Student: Which surface of the target does this binder cover?

Tutor: The target is the ATP-dependent chaperone ClpB from a mine drainage metagenome, possibly just one domain. The 71-residue minibinder pairs with an exposed strand and covers the helices and loops on either side. All structures and outcomes here come from computation, not experiment.

Student: The target sequence is: MLRAAFRPEFLNRLDEIVIFHALTEPQIEAIVDLQLAQVNRRLAERRIHLTATPAAKRRLAHEGFDPQFGARPLKRTIQRRVVDPLSARLLAGEVRDGAEVRVEASNDEIVLAIGRGKGGA

The starting binder is: PEPFDLEELVRIGREALEEKGIEFKEVYVLQVDKDGDDYDIYFLYVDPDGDERIVAMVAEGDNDIEFFIAR

A model of the two together, with the target as the first chain:
């Protein structure tokens, strides 16, 4: 059972960050995809679908990667650059349930392009 | 490095892939990121065709473990 493998005794012995292999740039970008999938999991309640352009993924990977901490800063980067701005626009009524949100890179900035949901394009 | 911790993490990764019905030849641990009671563990696996894929096991606080696969 997967949960049995995560025994408290084992988890308590892990350091805060352990890097077993240096991450390559493609691997960091794949981790961006994994973290955006986590965000999408939480947006599914509102039927909002989040995607990112390749340039945006590279920017997030570059900003959120640190040789000392690996991909750990990436969650904070995505929170700051994507989740927080999206949440603010949701609260302001600028993003409706069912929206398609595309994360884009422009002039060293991450920007959100908000579109209508699929259905009639 | 701690050989025991690595071997246990590899075993956890193999069990997770098997539980999900994913075929693989090899599993490697890339990084563990522990923040209090929250864990992100990144694995790389090699499928039978030799392609490499990255997966994440994510645990938040009260022990529900989620599994994410990059595409």
């Amino acid at each position: 059972m997967l949960r049995a493998a995560f025994r408290p005794e084992f988890l308590n012995r892990l350091d805060e960050i352990v890097i077993f292999h240096a991450l390559t740039e493609p691997q960091i970008e794949a981790i961006v995809d994994l973290q955006l999938a986590q965000v999408n999991r939480r947006l599914a309640e509102r039927r909002i679908h989040l995607t990112a352009t390749p340039a945006a993924k590279r920017r997030l990977a570059h900003e959120g990667f640190d040789p000392q901490f690996g991909a750990r800063p990436l969650k904070r980067t995505i929170q700051r650059r994507v989740v927080d701005p999206l949440s603010a626009r949701l609260l302001a009524g600028e993003v409706r349930d069912g929206a398609e949100v595309r994360v884009e890179a422009s002039n060293d900035e991450i920007v959100l392009a908000i579109g209508r949901g699929k259905g009639g394009a | 490095p701690e050989p025991f911790d690595l071997e246990e993490l590899v075993r956890i990764g193999r069990e997770a892939l098997e539980e999900k019905g994913i075929e693989f030849k090899e599993v490697y641990v890339l990084q563990v990121d522990k923040d209090g009671d929250d864990y992100d563990i990144y694995f790389l696996y090699v499928d039978p065709d030799g392609d490499e894929r990255i997966v994440a096991m994510v645990a938040e606080g009260d022990n529900d473990i989620e599994f994410f696969i990059a595409r």

Replacements are always in the binder, and the parent is the best design so far. The first trial makes V to E at position 29 and Y to H at position 42. V29, in the first strand, touches target F20; Y42, in the second, touches target I31 and L34 and hydrogen-bonds to Q35. Is predicted binding better, worse or the same?

Tutor: Far worse, and no reliable pose emerges. A charge against a phenyl ring and a smaller, more polar ring against the helix could both hurt, but their effects cannot be separated.

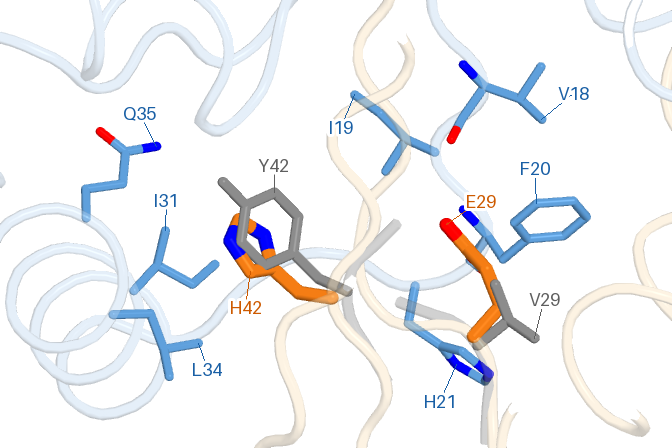
Positions 29 (V to E) and 42 (Y to H) are overlaid on the parent's pose near target F20, I31 and Q35, with old side chains gray, new ones orange and target residues blue. Here and below, any dashes link polar atoms that lie close in one sampled model; the text counts only contacts that most of the models share.

Student: Binder P1 has no steady target contact. Does P to Q at position 1 leave binding unchanged?

Tutor: Yes, about unchanged in the prediction. Q1 only grazes target D15 and V18, probably too lightly to matter. The parent stays.

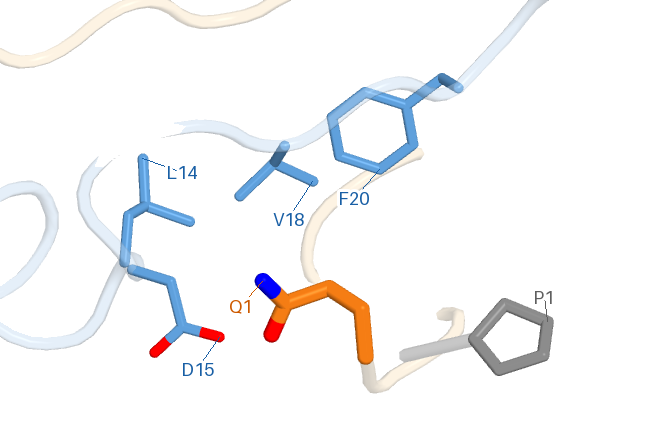
P to Q at position 1, with target D15 and V18.

Student: Binder V58, in the third strand, rests against target Q38. Would V to F at position 58 make it bind any differently?

Tutor: Yes, more strongly, as modelled. F58 reaches target L34 as well as Q38, so the ring probably fills space along the helix that valine leaves open. This becomes the parent.

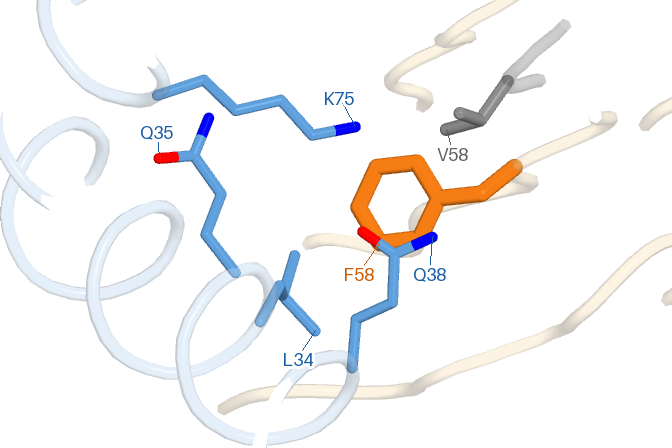
V to F at position 58, with target L34, Q35 and Q38.

Student: Binder D35, in the first strand, lies near the like charge of target D15, and the binder's terminal R71 has no steady partner. Briefly: D to E at position 35, R to P at position 71, and binding?

Tutor: The pair improves predicted binding, and both carry forward. E35 forms salt bridges with target R72 and R76, while P71 meets target D33. The longer acid plausibly reaches the arginines more easily, though neither replacement can take sole credit.

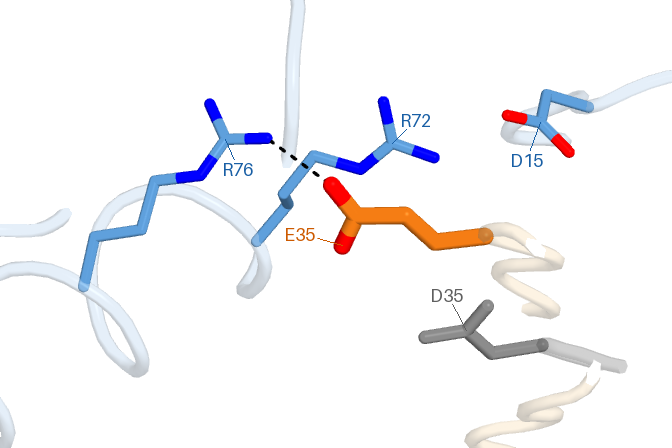
D to E at position 35, with target D15, R72 and R76.

Student: Next come P to Y at position 3 and Q to H at position 31. The backbone of P3, in the opening loop, hydrogen-bonds to target R13. Q31, in the first strand, touches target I17, I19 and G70 and bonds to the A71 backbone. Better, worse or the same?

Tutor: Far worse, by prediction. Y3 finds no stable partner, H31 keeps only target G70, and binder F4 and L9 lose contacts too. Losing proline's rigidity or glutamine's hydrogen bond could each be responsible.

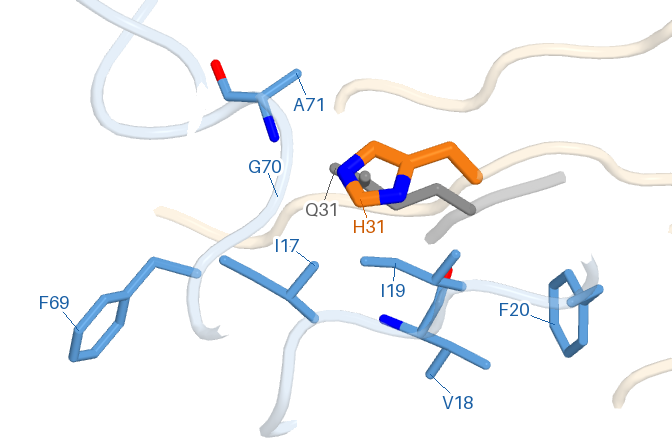
Q to H at position 31, with target I17, I19, G70 and A71.

Student: Binder E35 pairs with target R72 and R76. Does E to W at position 35 leave binding unchanged?

Tutor: No, computed binding goes down. W35 merely brushes target L14 and D15, and the binder's opening loop shifts. The likely cost is the salt bridges, which a neutral ring cannot make.

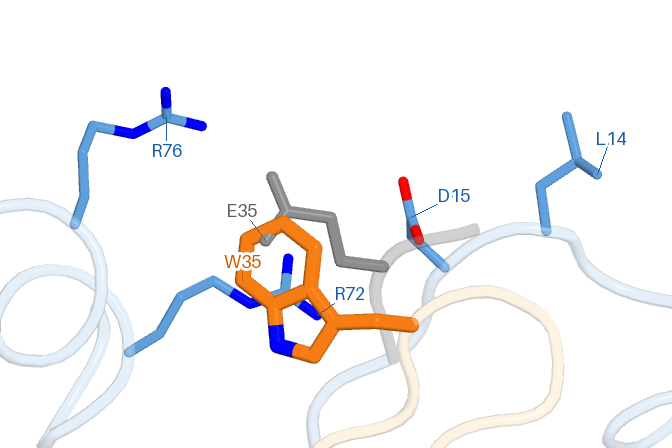
E to W at position 35, with target L14, D15, R72 and R76.

Student: Binder F4, in that loop, contacts target F10, R13, E16 and V18; L6, in the binder's helix, touches target F20. Would F to M at position 4 with L to D at position 6 alter binding?

Tutor: No, essentially no difference is predicted, and the parent stays. M4 lies against target L14 and F20, and D6 still meets F20. Flexible methionine may find substitute packing, though the two effects could also offset each other.

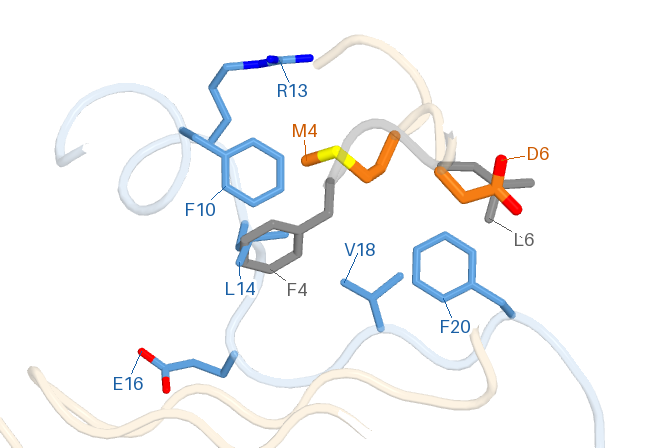
F to M at position 4 and L to D at position 6, with target F10, L14 and F20.

Student: Binder K34, in the first strand, makes a salt bridge with target D15, pairs backbones with E16, and hydrogen-bonds with R13 and R72. Briefly: K to Y at position 34 and binding?

Tutor: It impairs modelled binding. Y34 keeps the backbone pairing and touches target F6 and E16, but loses the salt bridge and the other hydrogen bonds. Lysine's charged tip seems to suit this loop of the target better.

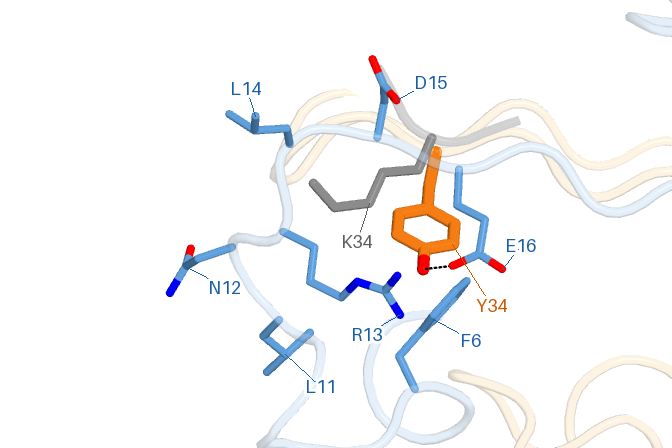
K to Y at position 34, with target F6, R13, D15 and E16.

Student: Binder E66, in the fourth strand, hydrogen-bonds to target Q38 and forms a salt bridge with R41. Is E to R at position 66 better, worse or the same?

Tutor: Worse, in the prediction. R66 still lies against target R41, so attraction presumably turns into repulsion. The binder's opening loop also rearranges.

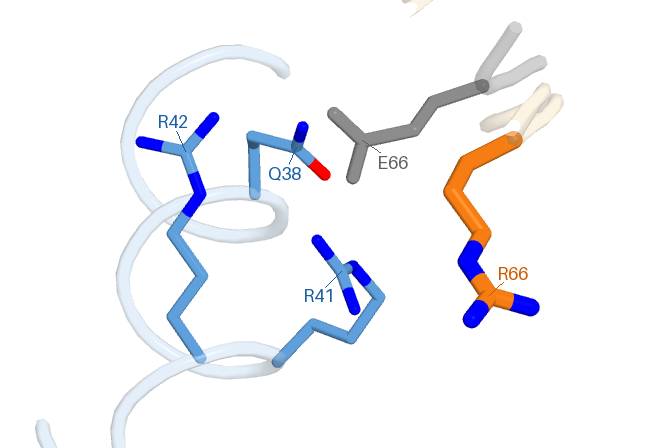
E to R at position 66, with target Q38, R41 and R42.

Student: In the parent, F58 sits against target L34, Q35 and Q38. Does F to P at position 58 leave binding unchanged?

Tutor: No, predicted binding falls sharply, and the binder cannot be placed with confidence. Proline removes both the aromatic ring and a backbone hydrogen-bond donor, which may disrupt the sheet itself.

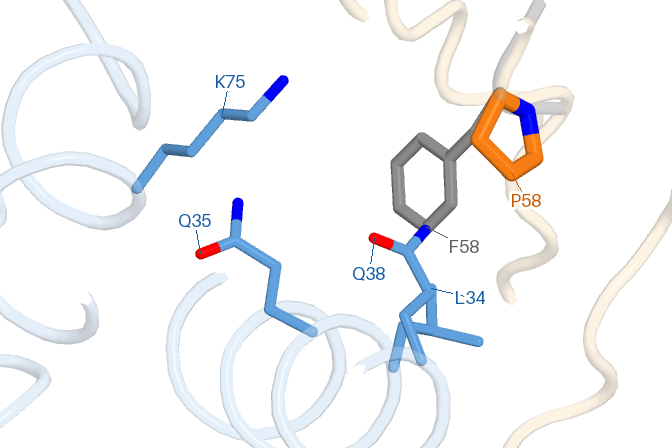
F to P at position 58, with target L34, Q35 and Q38.

Student: Binder Y28, in the first strand, only skims target H21. Would Y to T at position 28 make it bind any differently?

Tutor: No, essentially no differently, as computed. T28 settles against target H21, while binder E35 loses target R72. These changes may be minor or may cancel, and the parent stays.

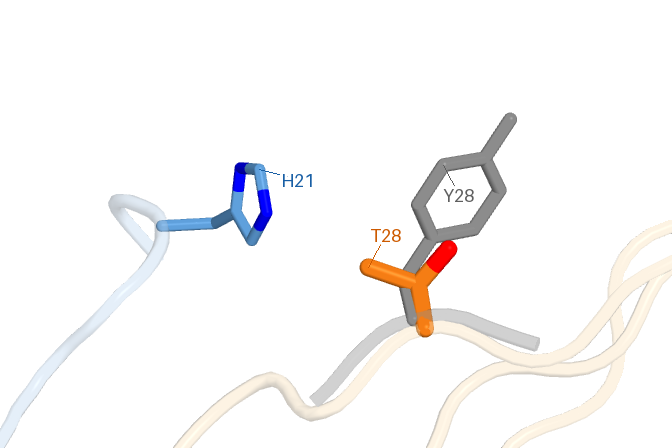
Y to T at position 28, with target H21.

Student: Binder A56, in the third strand, touches target L34. Briefly: A to L at position 56 and binding?

Tutor: It impairs predicted binding, even though L56 reaches both target L34 and Q38. Elsewhere, binder K34 loses its salt bridge to target D15. Perhaps the extra bulk nudges the sheet out of a fit that alanine allows.

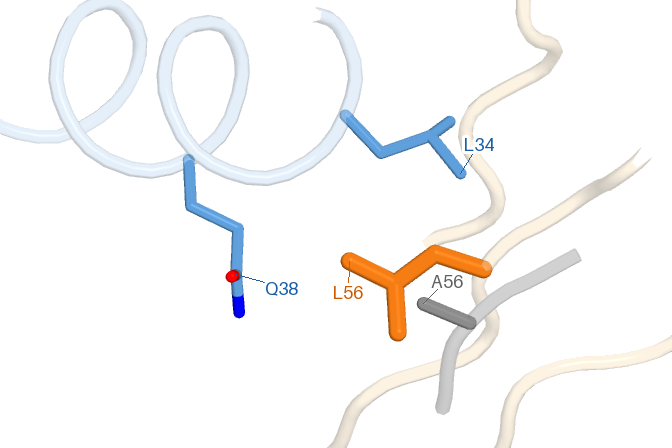
A to L at position 56, with target L34 and Q38.

Student: What about F to W at position 58, where the parent's ring meets target L34, Q35 and Q38: better, worse or the same?

Tutor: Far worse, as modelled. W58 touches the same residues, so its contacts alone do not explain the drop, and the binder's opening loop shifts as well. With valine, proline and tryptophan all behind phenylalanine, the site appears selective for size and shape.

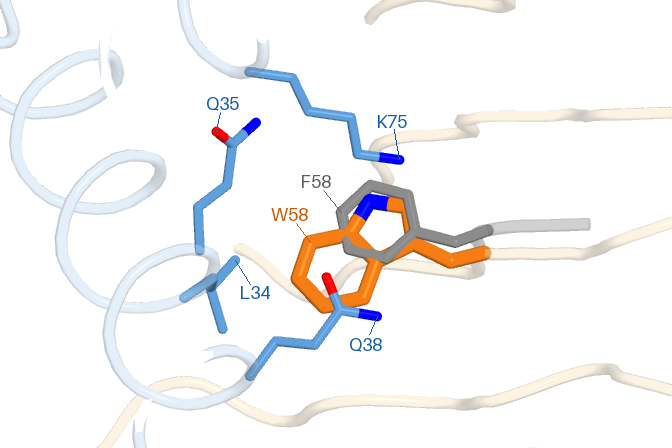
F to W at position 58, with target L34, Q35 and Q38.

Student: Binder I54, in the third strand, contacts target Q27, A30 and L34. Does I to M at position 54 leave binding unchanged?

Tutor: No, predicted binding goes up, making this the parent. M54 keeps target Q27 and A30 and trades L34 for I31; an unbranched chain may follow the helix more comfortably. Binder E2 also gains backbone hydrogen bonds with target N12 and L14, so some benefit may arise there, even as binder E35 loses target R72.

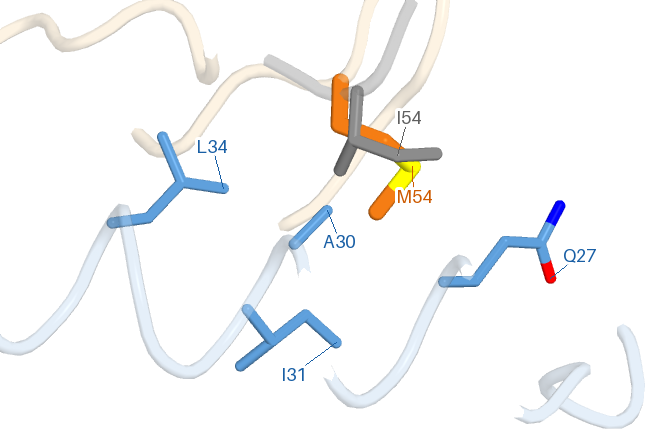
I to M at position 54, with target Q27, A30, I31 and L34.

Student: Binder K34 now touches target L11, bonds to the backbones of R13 and E16, and pairs with the charge of D15. Would K to R at position 34 make it bind any differently?

Tutor: Yes, more weakly, by prediction. R34 keeps the backbone pairing, but its salt bridge moves to target E16, and binder E2 loses its backbone bonds. Positive charge alone seems insufficient; lysine's reach and compact tip probably matter.

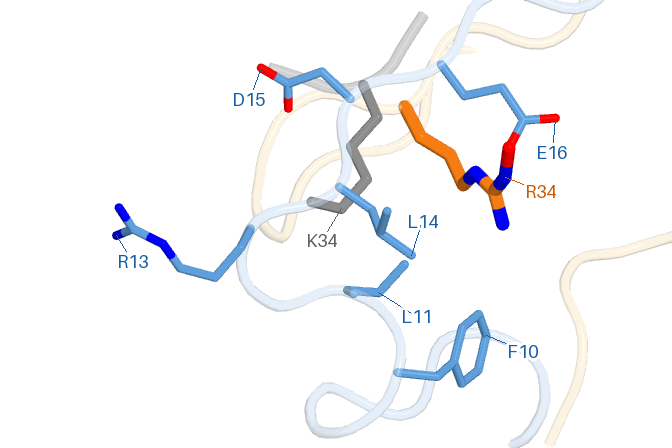
K to R at position 34, with target R13, D15 and E16.

Student: Binder F4 lies against target F10, R13 and E16, and binder F68, in the fourth strand, against target A37, Q38 and R41. Briefly: F to Y at position 4, F to Y at position 68, and binding?

Tutor: Together they impair computed binding. Y68 keeps its neighbours and adds a hydrogen bond to target R41, whereas Y4 retains only target R13. That suggests trouble in the opening loop, but this trial cannot separate the two.

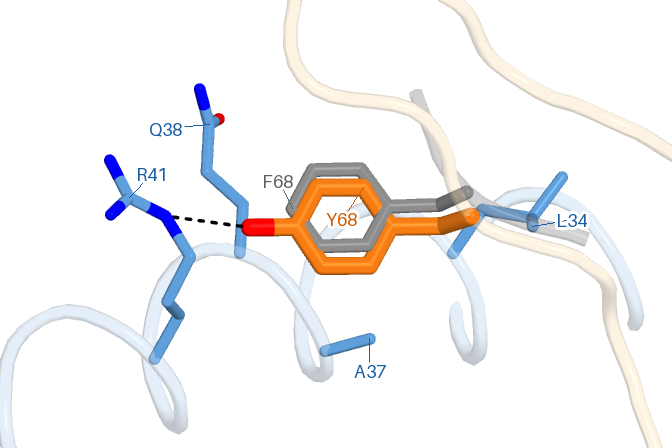
F to Y at position 68, with target A37, Q38 and R41.

Student: Now take L to K at position 6 and Q to M at position 31. L6 touches target F20; Q31 sits among target I17, I19, G70 and A71, bonding to the A71 backbone. Better, worse or the same?

Tutor: Predicted to be worse. K6 still meets target F20, and M31 contacts target I19, F65, G70 and A71. Methionine cannot donate glutamine's hydrogen bond, a plausible cost, although the new charge at position 6 may contribute.

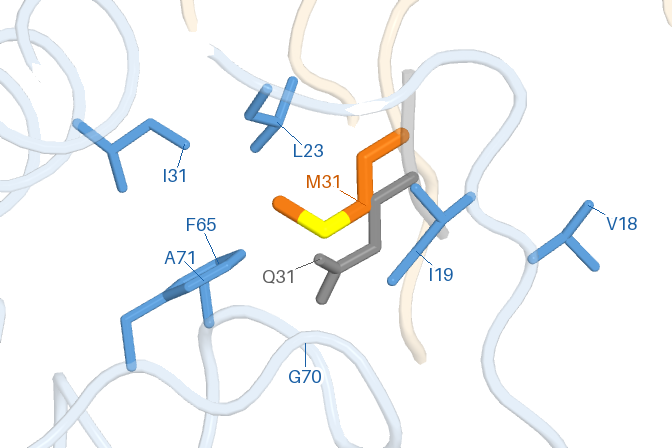
Q to M at position 31, with target I19, F65, G70 and A71.

Student: Does F to Y at position 4 alone, at the ring touching target F10, R13 and E16, leave binding unchanged?

Tutor: No, modelled binding goes down. Y4 again keeps only target R13, and binder E2 loses its backbone bonds. The hydroxyl probably fits poorly and displaces the loop. This replacement is enough to cause a loss, while the effect of tyrosine at position 68 alone remains unknown.

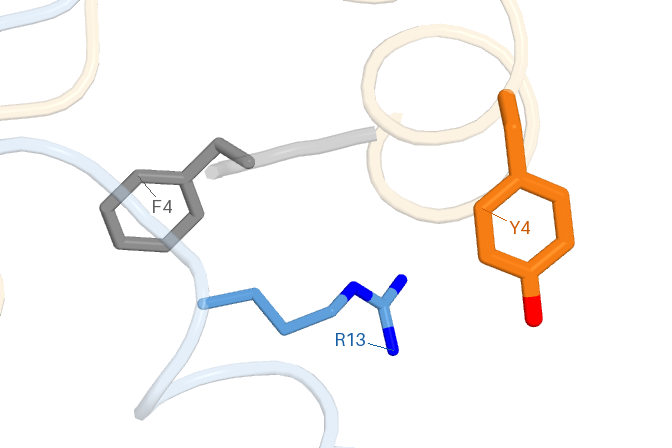
F to Y at position 4, with target R13 and the parent overlaid on the new pose.

Student: The binder's terminal P71 rests on target D33. Would P to Q at position 71 make it bind any differently?

Tutor: Yes, it is expected to bind more weakly. Q71 has no lasting contact, and the distant opening loop loses contacts too. Proline may hold the chain end against the helix, where flexible glutamine and the original arginine do not settle.

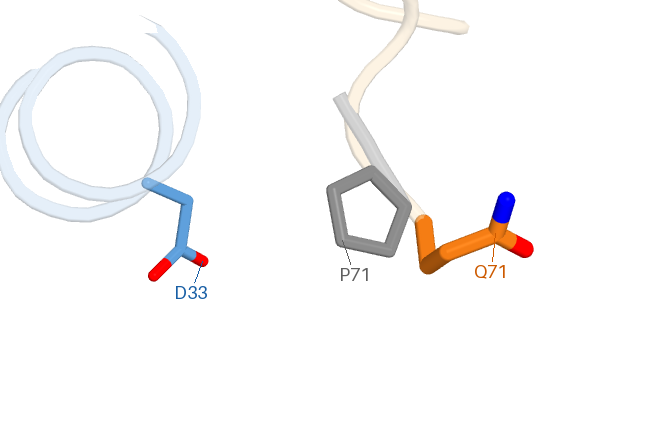
P to Q at position 71, with target D33.

Student: Which design comes out best overall?

Tutor: The one carrying D to E at position 35, I to M at position 54, V to F at position 58 and R to P at position 71. It is predicted to bind far better than the start, with a confidently modelled interface.

Its sequence is: PEPFDLEELVRIGREALEEKGIEFKEVYVLQVDKEGDDYDIYFLYVDPDGDERMVAMFAEGDNDIEFFIAP

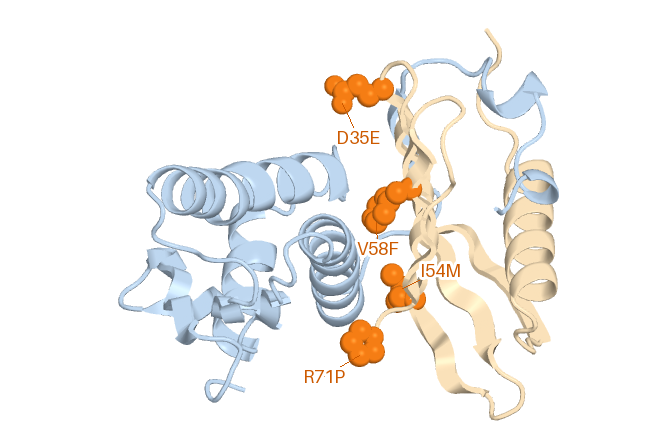
The whole final complex, with the target pale blue, the binder pale orange and side chains that differ from the start as orange spheres.

Student: So what does this target want from a binder?

Tutor: The predictions favor a strand whose backbone, at binder positions 30, 32 and 34, pairs with target F20, V18 and E16. Along it, they favor lysine at 34 for target D15 and probably glutamine at 31 for the target A71 backbone, though 31 is only ever replaced alongside another position.

Against the target helix running through Q27 to R42, they favor closely sized binder side chains: flexible M54, small A56 and aromatic F58, with Y42 and F68 alongside and P71 at the end. Across the strand, binder F4, L9 and V29 cover the hydrophobic patch around target F10 and F20. Acids suit the target's arginines, with binder E35 facing R76 and binder E66 facing R41 and R42.

The predictions argue against a positive charge at 66, tryptophan at 35, leucine's bulk at 56, and proline or tryptophan at 58. Even conservative replacements, such as arginine at 34 or tyrosine at 4, weaken predicted binding, so side-chain shape appears to matter along with chemical class.